The binder covers a long, mostly helical stretch of the flagellar protein FliJ from Lactobacillales, where a patch of aromatic and aliphatic side chains lies between charged and polar ones. It is a 66-residue minibinder that lays two helices against this surface. All structures and binding changes described here are computed predictions, with nothing measured at the bench.

Target sequence: MQKFRFSLAKVLDVRWTAEEDAKQAYAAVQQALFEKEAQLQILQQEKTELLEIPEIGINRMQVRYWYLTELDRQTALAQDQVIQLRQAVELALAKYIQAQKERKILEKLEEKQHETYLLDEKREEQKMLDEMGIREKMTM

Starting binder: SETERIIAYIEFLLGKVNRLLAAIAARTAAAGGEMTEEDRERRPSNEVLRGKLEGYLRWLRALLAQ

In silico complex, binder last:
């Protein structure tokens, strides 16, 4: 008796690999977004803490202004990167979902071929049993 | 004194700028000399800020030495 063999087994392996690669790419972009959002929160907290420091004289106000100007520049850069990373996360998620759908389609096809194989195996077994019964009757 | 308080404040801010510039240098060295676009944008302005803070600090320290 033949063992079951899925006709597209190699394609299914490629689809599993593609899904795993897309999953890892999605996780990597999610981590990058998380890190940038954390950086943005740190920048915002630093600005808040700096503004809570009492200023007594104009010389400290000038120094603070120099630093705040640079802090605002860094914050703007981080905000732009968060926007870009959010878009990249959406794209990576869509690719992962598509790869998963493509893999699931082949898994359903494999199930159907396996059911057909099992039905064919039952038909061949019954055919052999019928031939054996016919032969015993003829020799009798 | 007020001068000593300003010196301490500048040293506090300079510490933050120096840590940022050191992190950029470390990332650049780890990447074989290639800077990220973000670091290329941040480094020049932070170097200018460091220069301003260091210059003012030097002047204030000279004032205390009088």

At the start, the binder's first helix runs past target Arg60, Val63 and Tyr67, while its second reaches from target Lys36 and Leu77, past Glu70 and Trp66, to Asn59. Each round edits the incumbent, meaning the best design so far.

Introduced into the binder in round 1, L20F/L49V gives a predicted affinity that is severely compromised. Binder Leu49 rests against target Trp66, Tyr67 and Glu70, whereas Leu20 only grazes target Gln74. The variant cannot be placed reliably, so its contacts are unknown. Valine may be too short to reach the aromatic rings, or phenylalanine may crowd the edge.

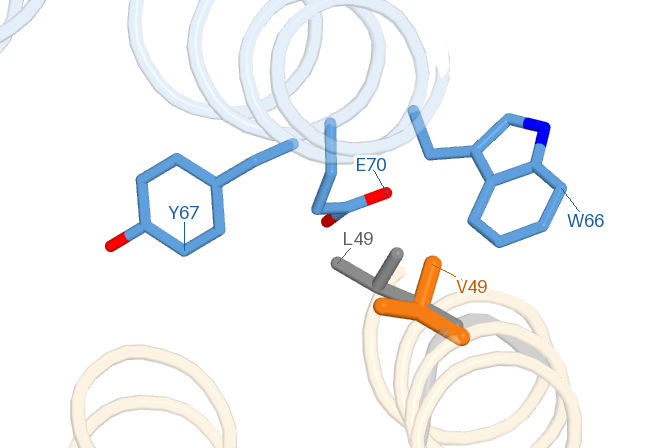
L49V beside target Trp66, Tyr67 and Glu70, with the old side chain in gray, the new one in orange and target residues in blue. Each close-up shows one of several predicted models, with close polar atoms joined by dashes; some don't hold up in repeat predictions, and the text doesn't count them.

Judged against the incumbent, Y9F/S45F in round 2 confers diminished predicted binding. Binder Tyr9 lies among target Leu50, Ile53, Arg60, Val63 and Arg64 and hydrogen-bonds to Glu55, while binder Ser45 hydrogen-bonds to target Glu70. Both edits remove a bonding hydroxyl, but with no dependable model of the variant, neither can be singled out.

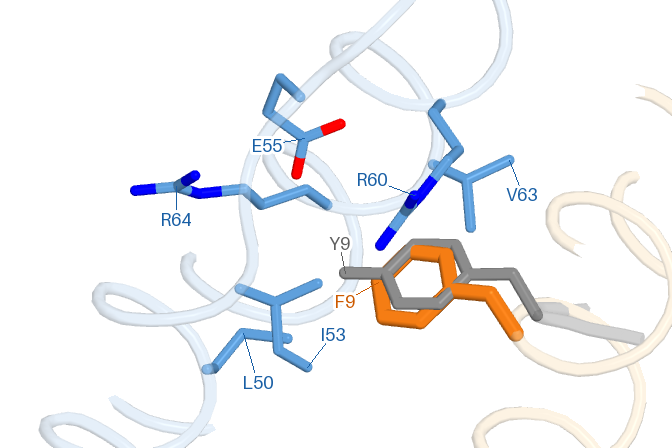
Y9F among target Leu50, Ile53, Glu55, Arg60, Val63 and Arg64.

Once R42N is introduced in round 3, the modelled interaction strengthens. Binder Arg42 leans on target Gln74, whereas Asn42 hydrogen-bonds to target Arg73. A short, neutral amide plausibly suits that positive neighbour better than another arginine does. Farther away, binder Arg5 no longer sits near the like charge of target Arg60. R42N is carried forward.

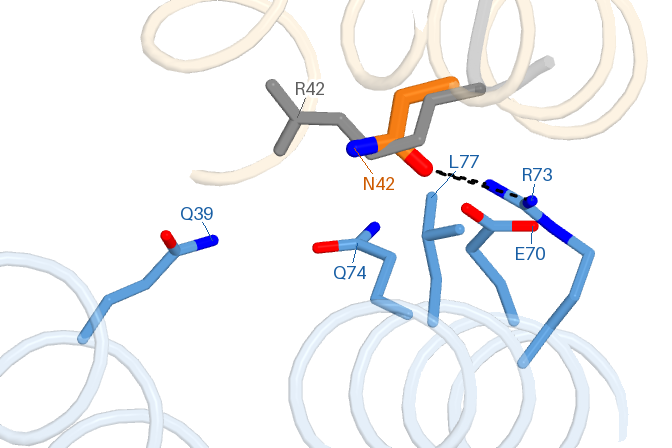
R42N near target Glu70, Arg73, Gln74 and Leu77.

In round 4, Y56M gives a much lower predicted affinity and is set aside. Binder Tyr56 hydrogen-bonds to target Asn59 and presses against both it and Val63. Methionine offers neither the hydroxyl nor the rigid ring, which may matter in this sequence context, though no trustworthy complex emerges to show it.

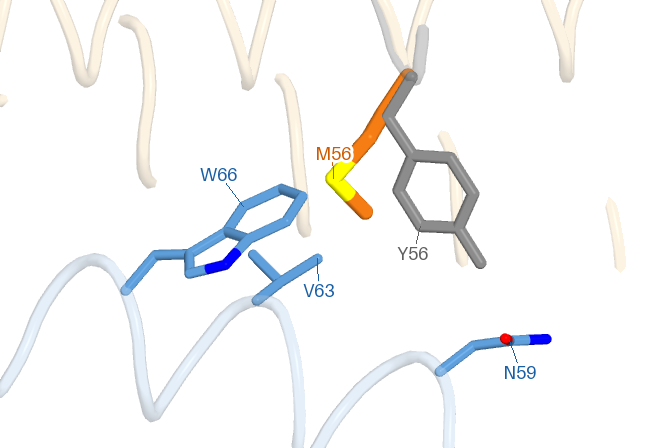
Y56M, overlaid on the earlier pose, with target Asn59, Val63 and Trp66.

Against the incumbent, S45H/K52Q in round 5 confers greatly diminished binding in the prediction. Binder Ser45 now hydrogen-bonds to target Glu70 and Arg73, and binder Lys52 lies along target Trp66. Glutamine may cover that ring less well than lysine's long chain, or histidine may fit poorly between the charges. The variant's position is too uncertain to tell.

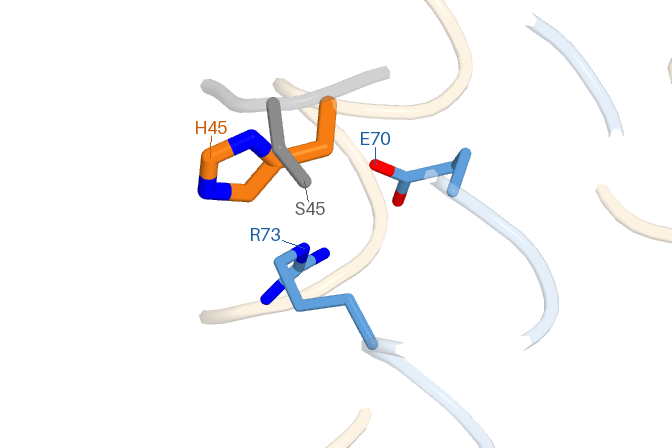
S45H beside target Glu70 and Arg73.

With Y9R/E38Q/E41A in place in round 6, the computed interaction weakens sharply and no clear binding mode remains. In the incumbent, Tyr9 touches target Arg60 and Val63, Glu38 forms a salt bridge with target Lys36, and Glu41 meets target Leu77. An arginine facing Arg60 could be repelled, but all three sites change together.

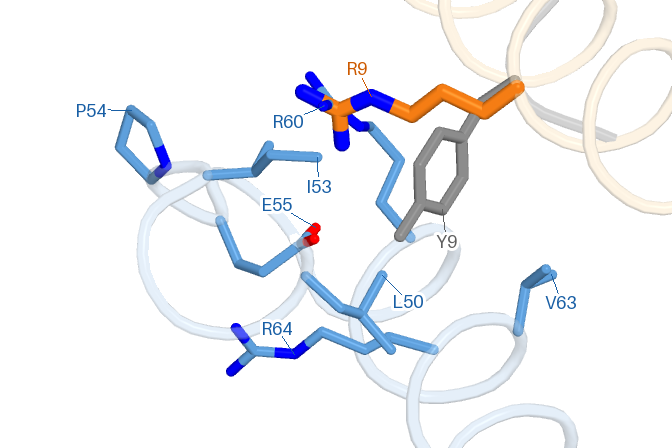
Y9R, overlaid on the earlier pose, with target Glu55, Arg60, Val63 and Arg64.

Brought into the binder in round 7, K16M/L53A leaves the expected affinity badly compromised. Binder Lys16 pairs with target Glu46 and lies against Tyr67, while binder Leu53 just brushes target Val63 and Trp66. The new contacts are unresolved, but methionine cannot keep the salt bridge, and alanine may leave a gap beside the hydrophobic patch.

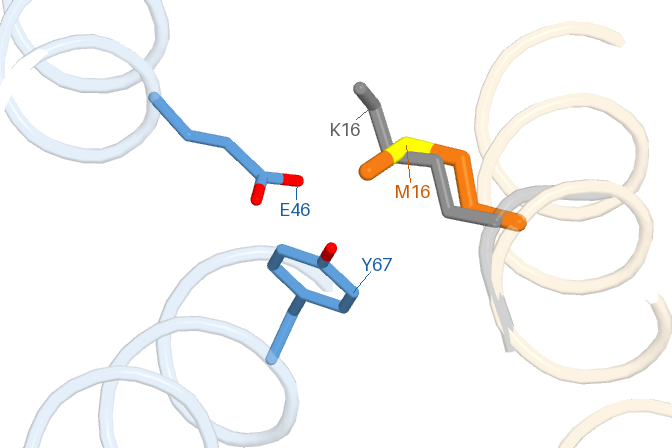
K16M, overlaid on the earlier pose, with target Glu46 and Tyr67.

Compared with the incumbent, I10T/Y56M in round 8 confers improved predicted binding. Binder Thr10 largely gives up the contact that Ile10 makes with target Val63. Binder Met56 loses the hydrogen bond to target Asn59, yet still touches Asn59 and Val63 and now reaches Trp66.

This variant differs from that of round 4 only by I10T, so the threonine is what makes Met56 acceptable here, perhaps by leaving room for the flexible side chain to settle. I10T is not tested without Y56M, and both are carried forward.

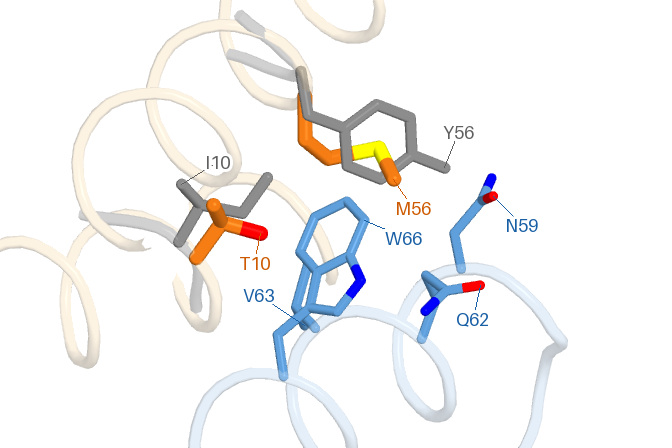
I10T/Y56M with target Asn59, Gln62, Val63 and Trp66.

Once N42W enters in round 9, the predicted interaction weakens greatly. Binder Asn42 hydrogen-bonds to target Arg73, and the tryptophan variant finds no convincing placement. Since both arginine and tryptophan rank below asparagine, this site appears to prefer a compact polar group.

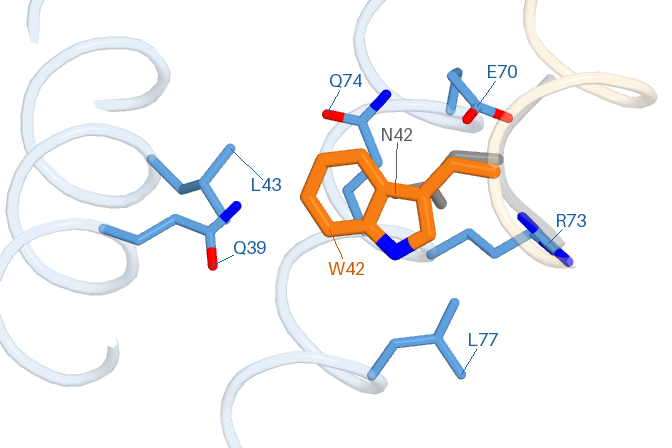
N42W among target Gln39, Leu43, Arg73, Gln74 and Leu77.

In round 10, E38K gives a computed affinity that is far poorer. Binder Glu38 makes a salt bridge to target Lys36, hydrogen-bonds to Gln39 and touches Leu77. No reliable structure shows where the lysine goes, but repulsion from target Lys36 is a natural inference.

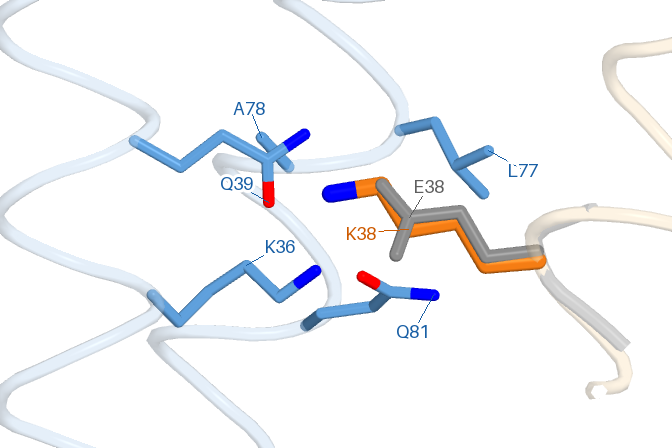
E38K, overlaid on the earlier pose, with target Lys36, Gln39 and Leu77.

Set against the incumbent, I6Q/Y9N in round 11 confers much weaker modelled binding, with the binder's placement left in doubt. Binder Ile6 sits on target Asn59 and Arg60, and binder Tyr9 spans target Leu50, Arg60, Val63 and Arg64. Two amides probably supply too little nonpolar surface to replace that packing.

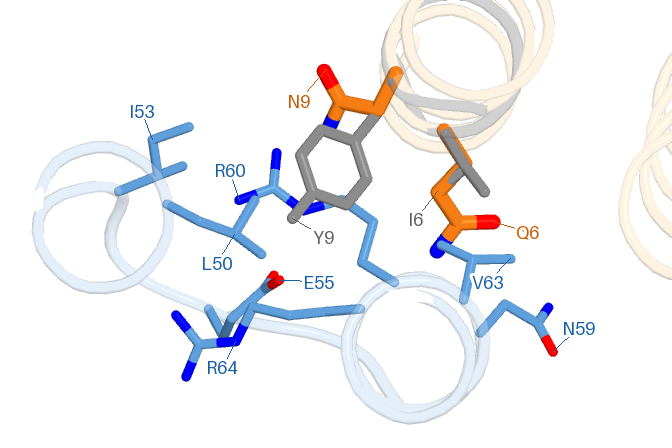
I6Q/Y9N, overlaid on the earlier pose, with target Leu50, Asn59, Arg60, Val63 and Arg64.

When I6D/E38Q/W59Y is introduced in round 12, the predicted interaction strengthens markedly. Binder Asp6 keeps isoleucine's contacts and adds a hydrogen bond to target Asn59 and a salt bridge to Arg60. Binder Gln38 trades its salt bridge with target Lys36 for a hydrogen bond, keeps the bond to Gln39 and leaves Leu77. Binder Tyr59 only skims target Asn59, against which the tryptophan rests.

Elsewhere, binder Glu2 gains a backbone hydrogen bond with target Arg60, Tyr9 reaches target Glu55 and Asn42 reaches target Gln74, while Lys16 loses some contact with target Glu46. Charge pairing at Arg60 is an appealing explanation, although no variant isolates it. All three edits join the incumbent.

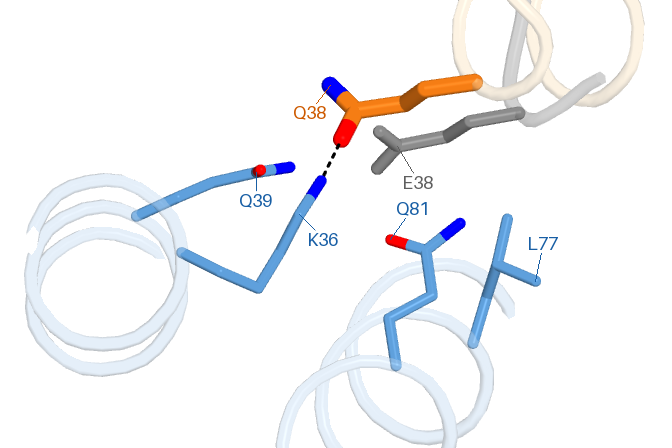
E38Q with target Lys36, Gln39, Leu77 and Gln81.

Added in round 13, R5L/L53M gives a predicted affinity that is roughly conserved, so the incumbent stays. Binder Leu5 settles on target Arg60, which Arg5 scarcely meets, and Met53 adds target Tyr67 to leucine's contact with Val63. Binder Thr10 gains contact with target Val63 as Tyr9 loses it, and binder Glu2 loses its backbone bond. These shifts may simply cancel.

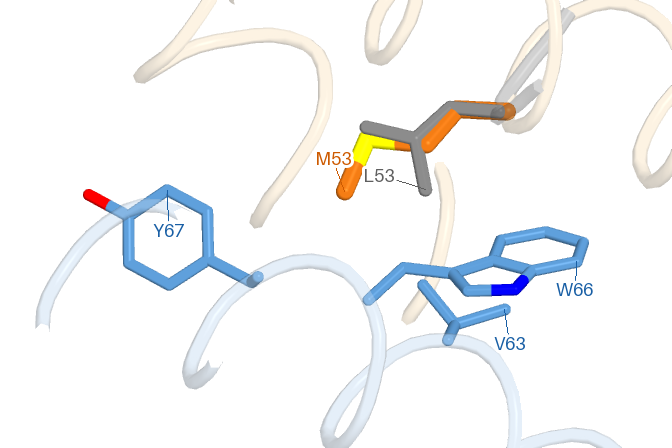
L53M beside target Val63, Trp66 and Tyr67.

Judged against the incumbent, S45Y in round 14 confers no appreciable change in computed binding and is not kept. Binder Tyr45 still lies against target Arg73 but lacks serine's hydrogen bonds to Glu70 and Arg73. Those bonds seem dispensable in this design, which casts some suspicion on the partner edits in rounds 2 and 5.

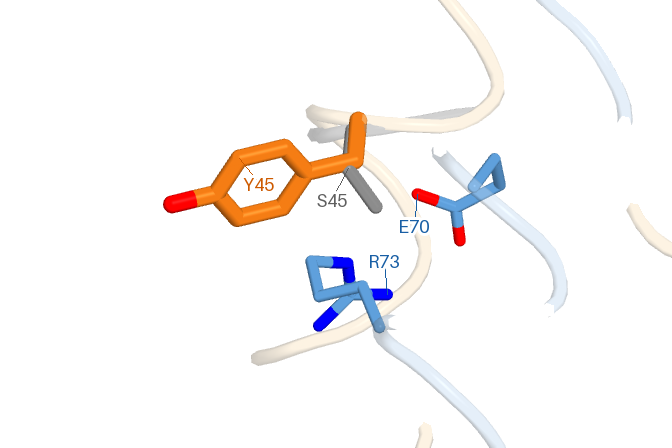
S45Y beside target Glu70 and Arg73.

Once R5M is made in round 15, the modelled interaction persists essentially unaltered, and Arg5 stays. Binder Met5 makes fuller contact with target Arg60, but Glu2 loses its backbone bond there and Tyr9 withdraws from target Glu55. As with leucine, extra packing from position 5 brings no evident net benefit.

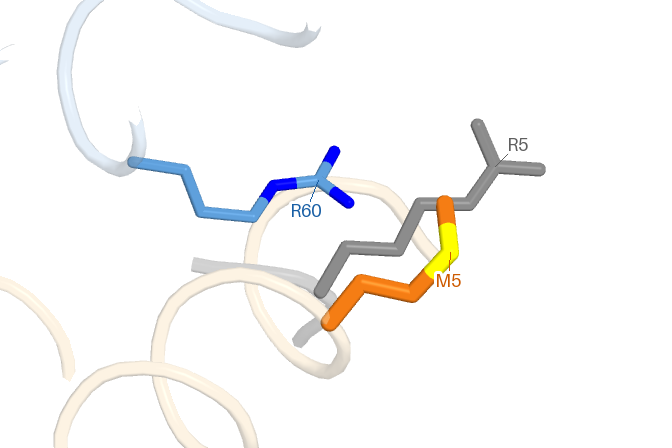
R5M beside target Arg60.

Introduced in round 16, Y9R/S45N/L49S gives a steeply reduced predicted affinity and no credible docked structure. The edits replace binder Tyr9 beside target Arg60 and Arg64, Ser45 beside target Glu70 and Arg73, and Leu49 on target Trp66 and Tyr67. Given the tolerance just seen at position 45, the added charge and the lost leucine are the likelier causes.

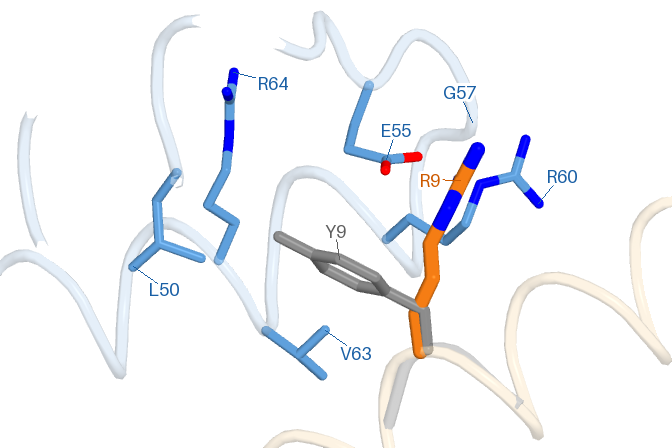
Y9R, overlaid on the earlier pose, with target Glu55, Arg60, Val63 and Arg64.

Relative to the incumbent, E2W/D6Y in round 17 confers far weaker expected binding. Binder Glu2 and Asp6 both form salt bridges with target Arg60. The variant's geometry is uncertain, but bulky neutral rings cannot supply that charge pairing and may also crowd the site.

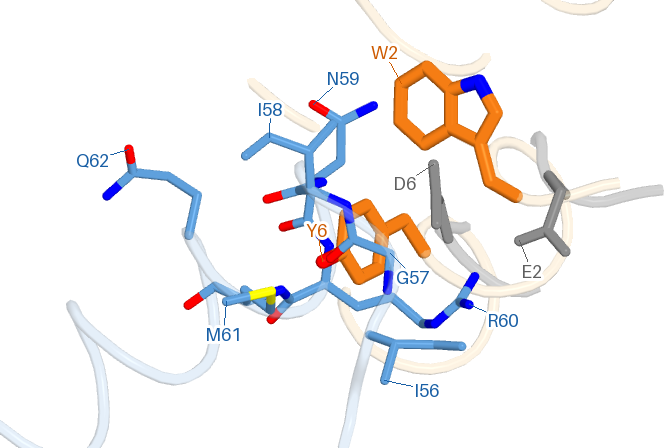
E2W/D6Y, overlaid on the earlier pose, with target Ile58, Asn59, Arg60 and Met61.

The best design overall is that of round 12, which carries I6D/I10T/E38Q/R42N/Y56M/W59Y. It is predicted to bind far better than the start, with a confidently modelled interface.

Its sequence: SETERDIAYTEFLLGKVNRLLAAIAARTAAAGGEMTEQDRENRPSNEVLRGKLEGMLRYLRALLAQ

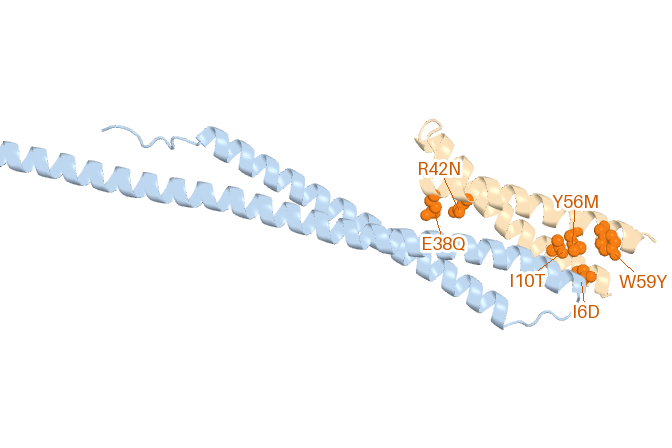
The final complex, with the target in pale blue, the binder in pale orange and side chains that differ from the start as orange spheres.

For this target, the predictions favor a nonpolar centre with well-matched polar ends. In the centre, binder Tyr9, Leu13, Val17, Leu49, Leu53 and the chain of Lys52 cover target Val63, Trp66 and Tyr67, joined by Met56 when Thr10 accompanies it. Alongside, binder Lys16 pairs with target Glu46. At one end, acidic side chains at binder positions 2 and 6 meet target Arg60. At the other, amides at binder positions 38 and 42 bond to target Lys36, Gln39 and Arg73. Binder positions 5 and 45 allow some variation.

Single edits argue against lysine at binder position 38, a bulky residue at 42, and Met56 while Ile10 remains. Combined edits suggest, less directly, that a design should also avoid replacing Tyr9, shrinking Leu49 or Leu53, or removing the charges at positions 2, 6 and 16.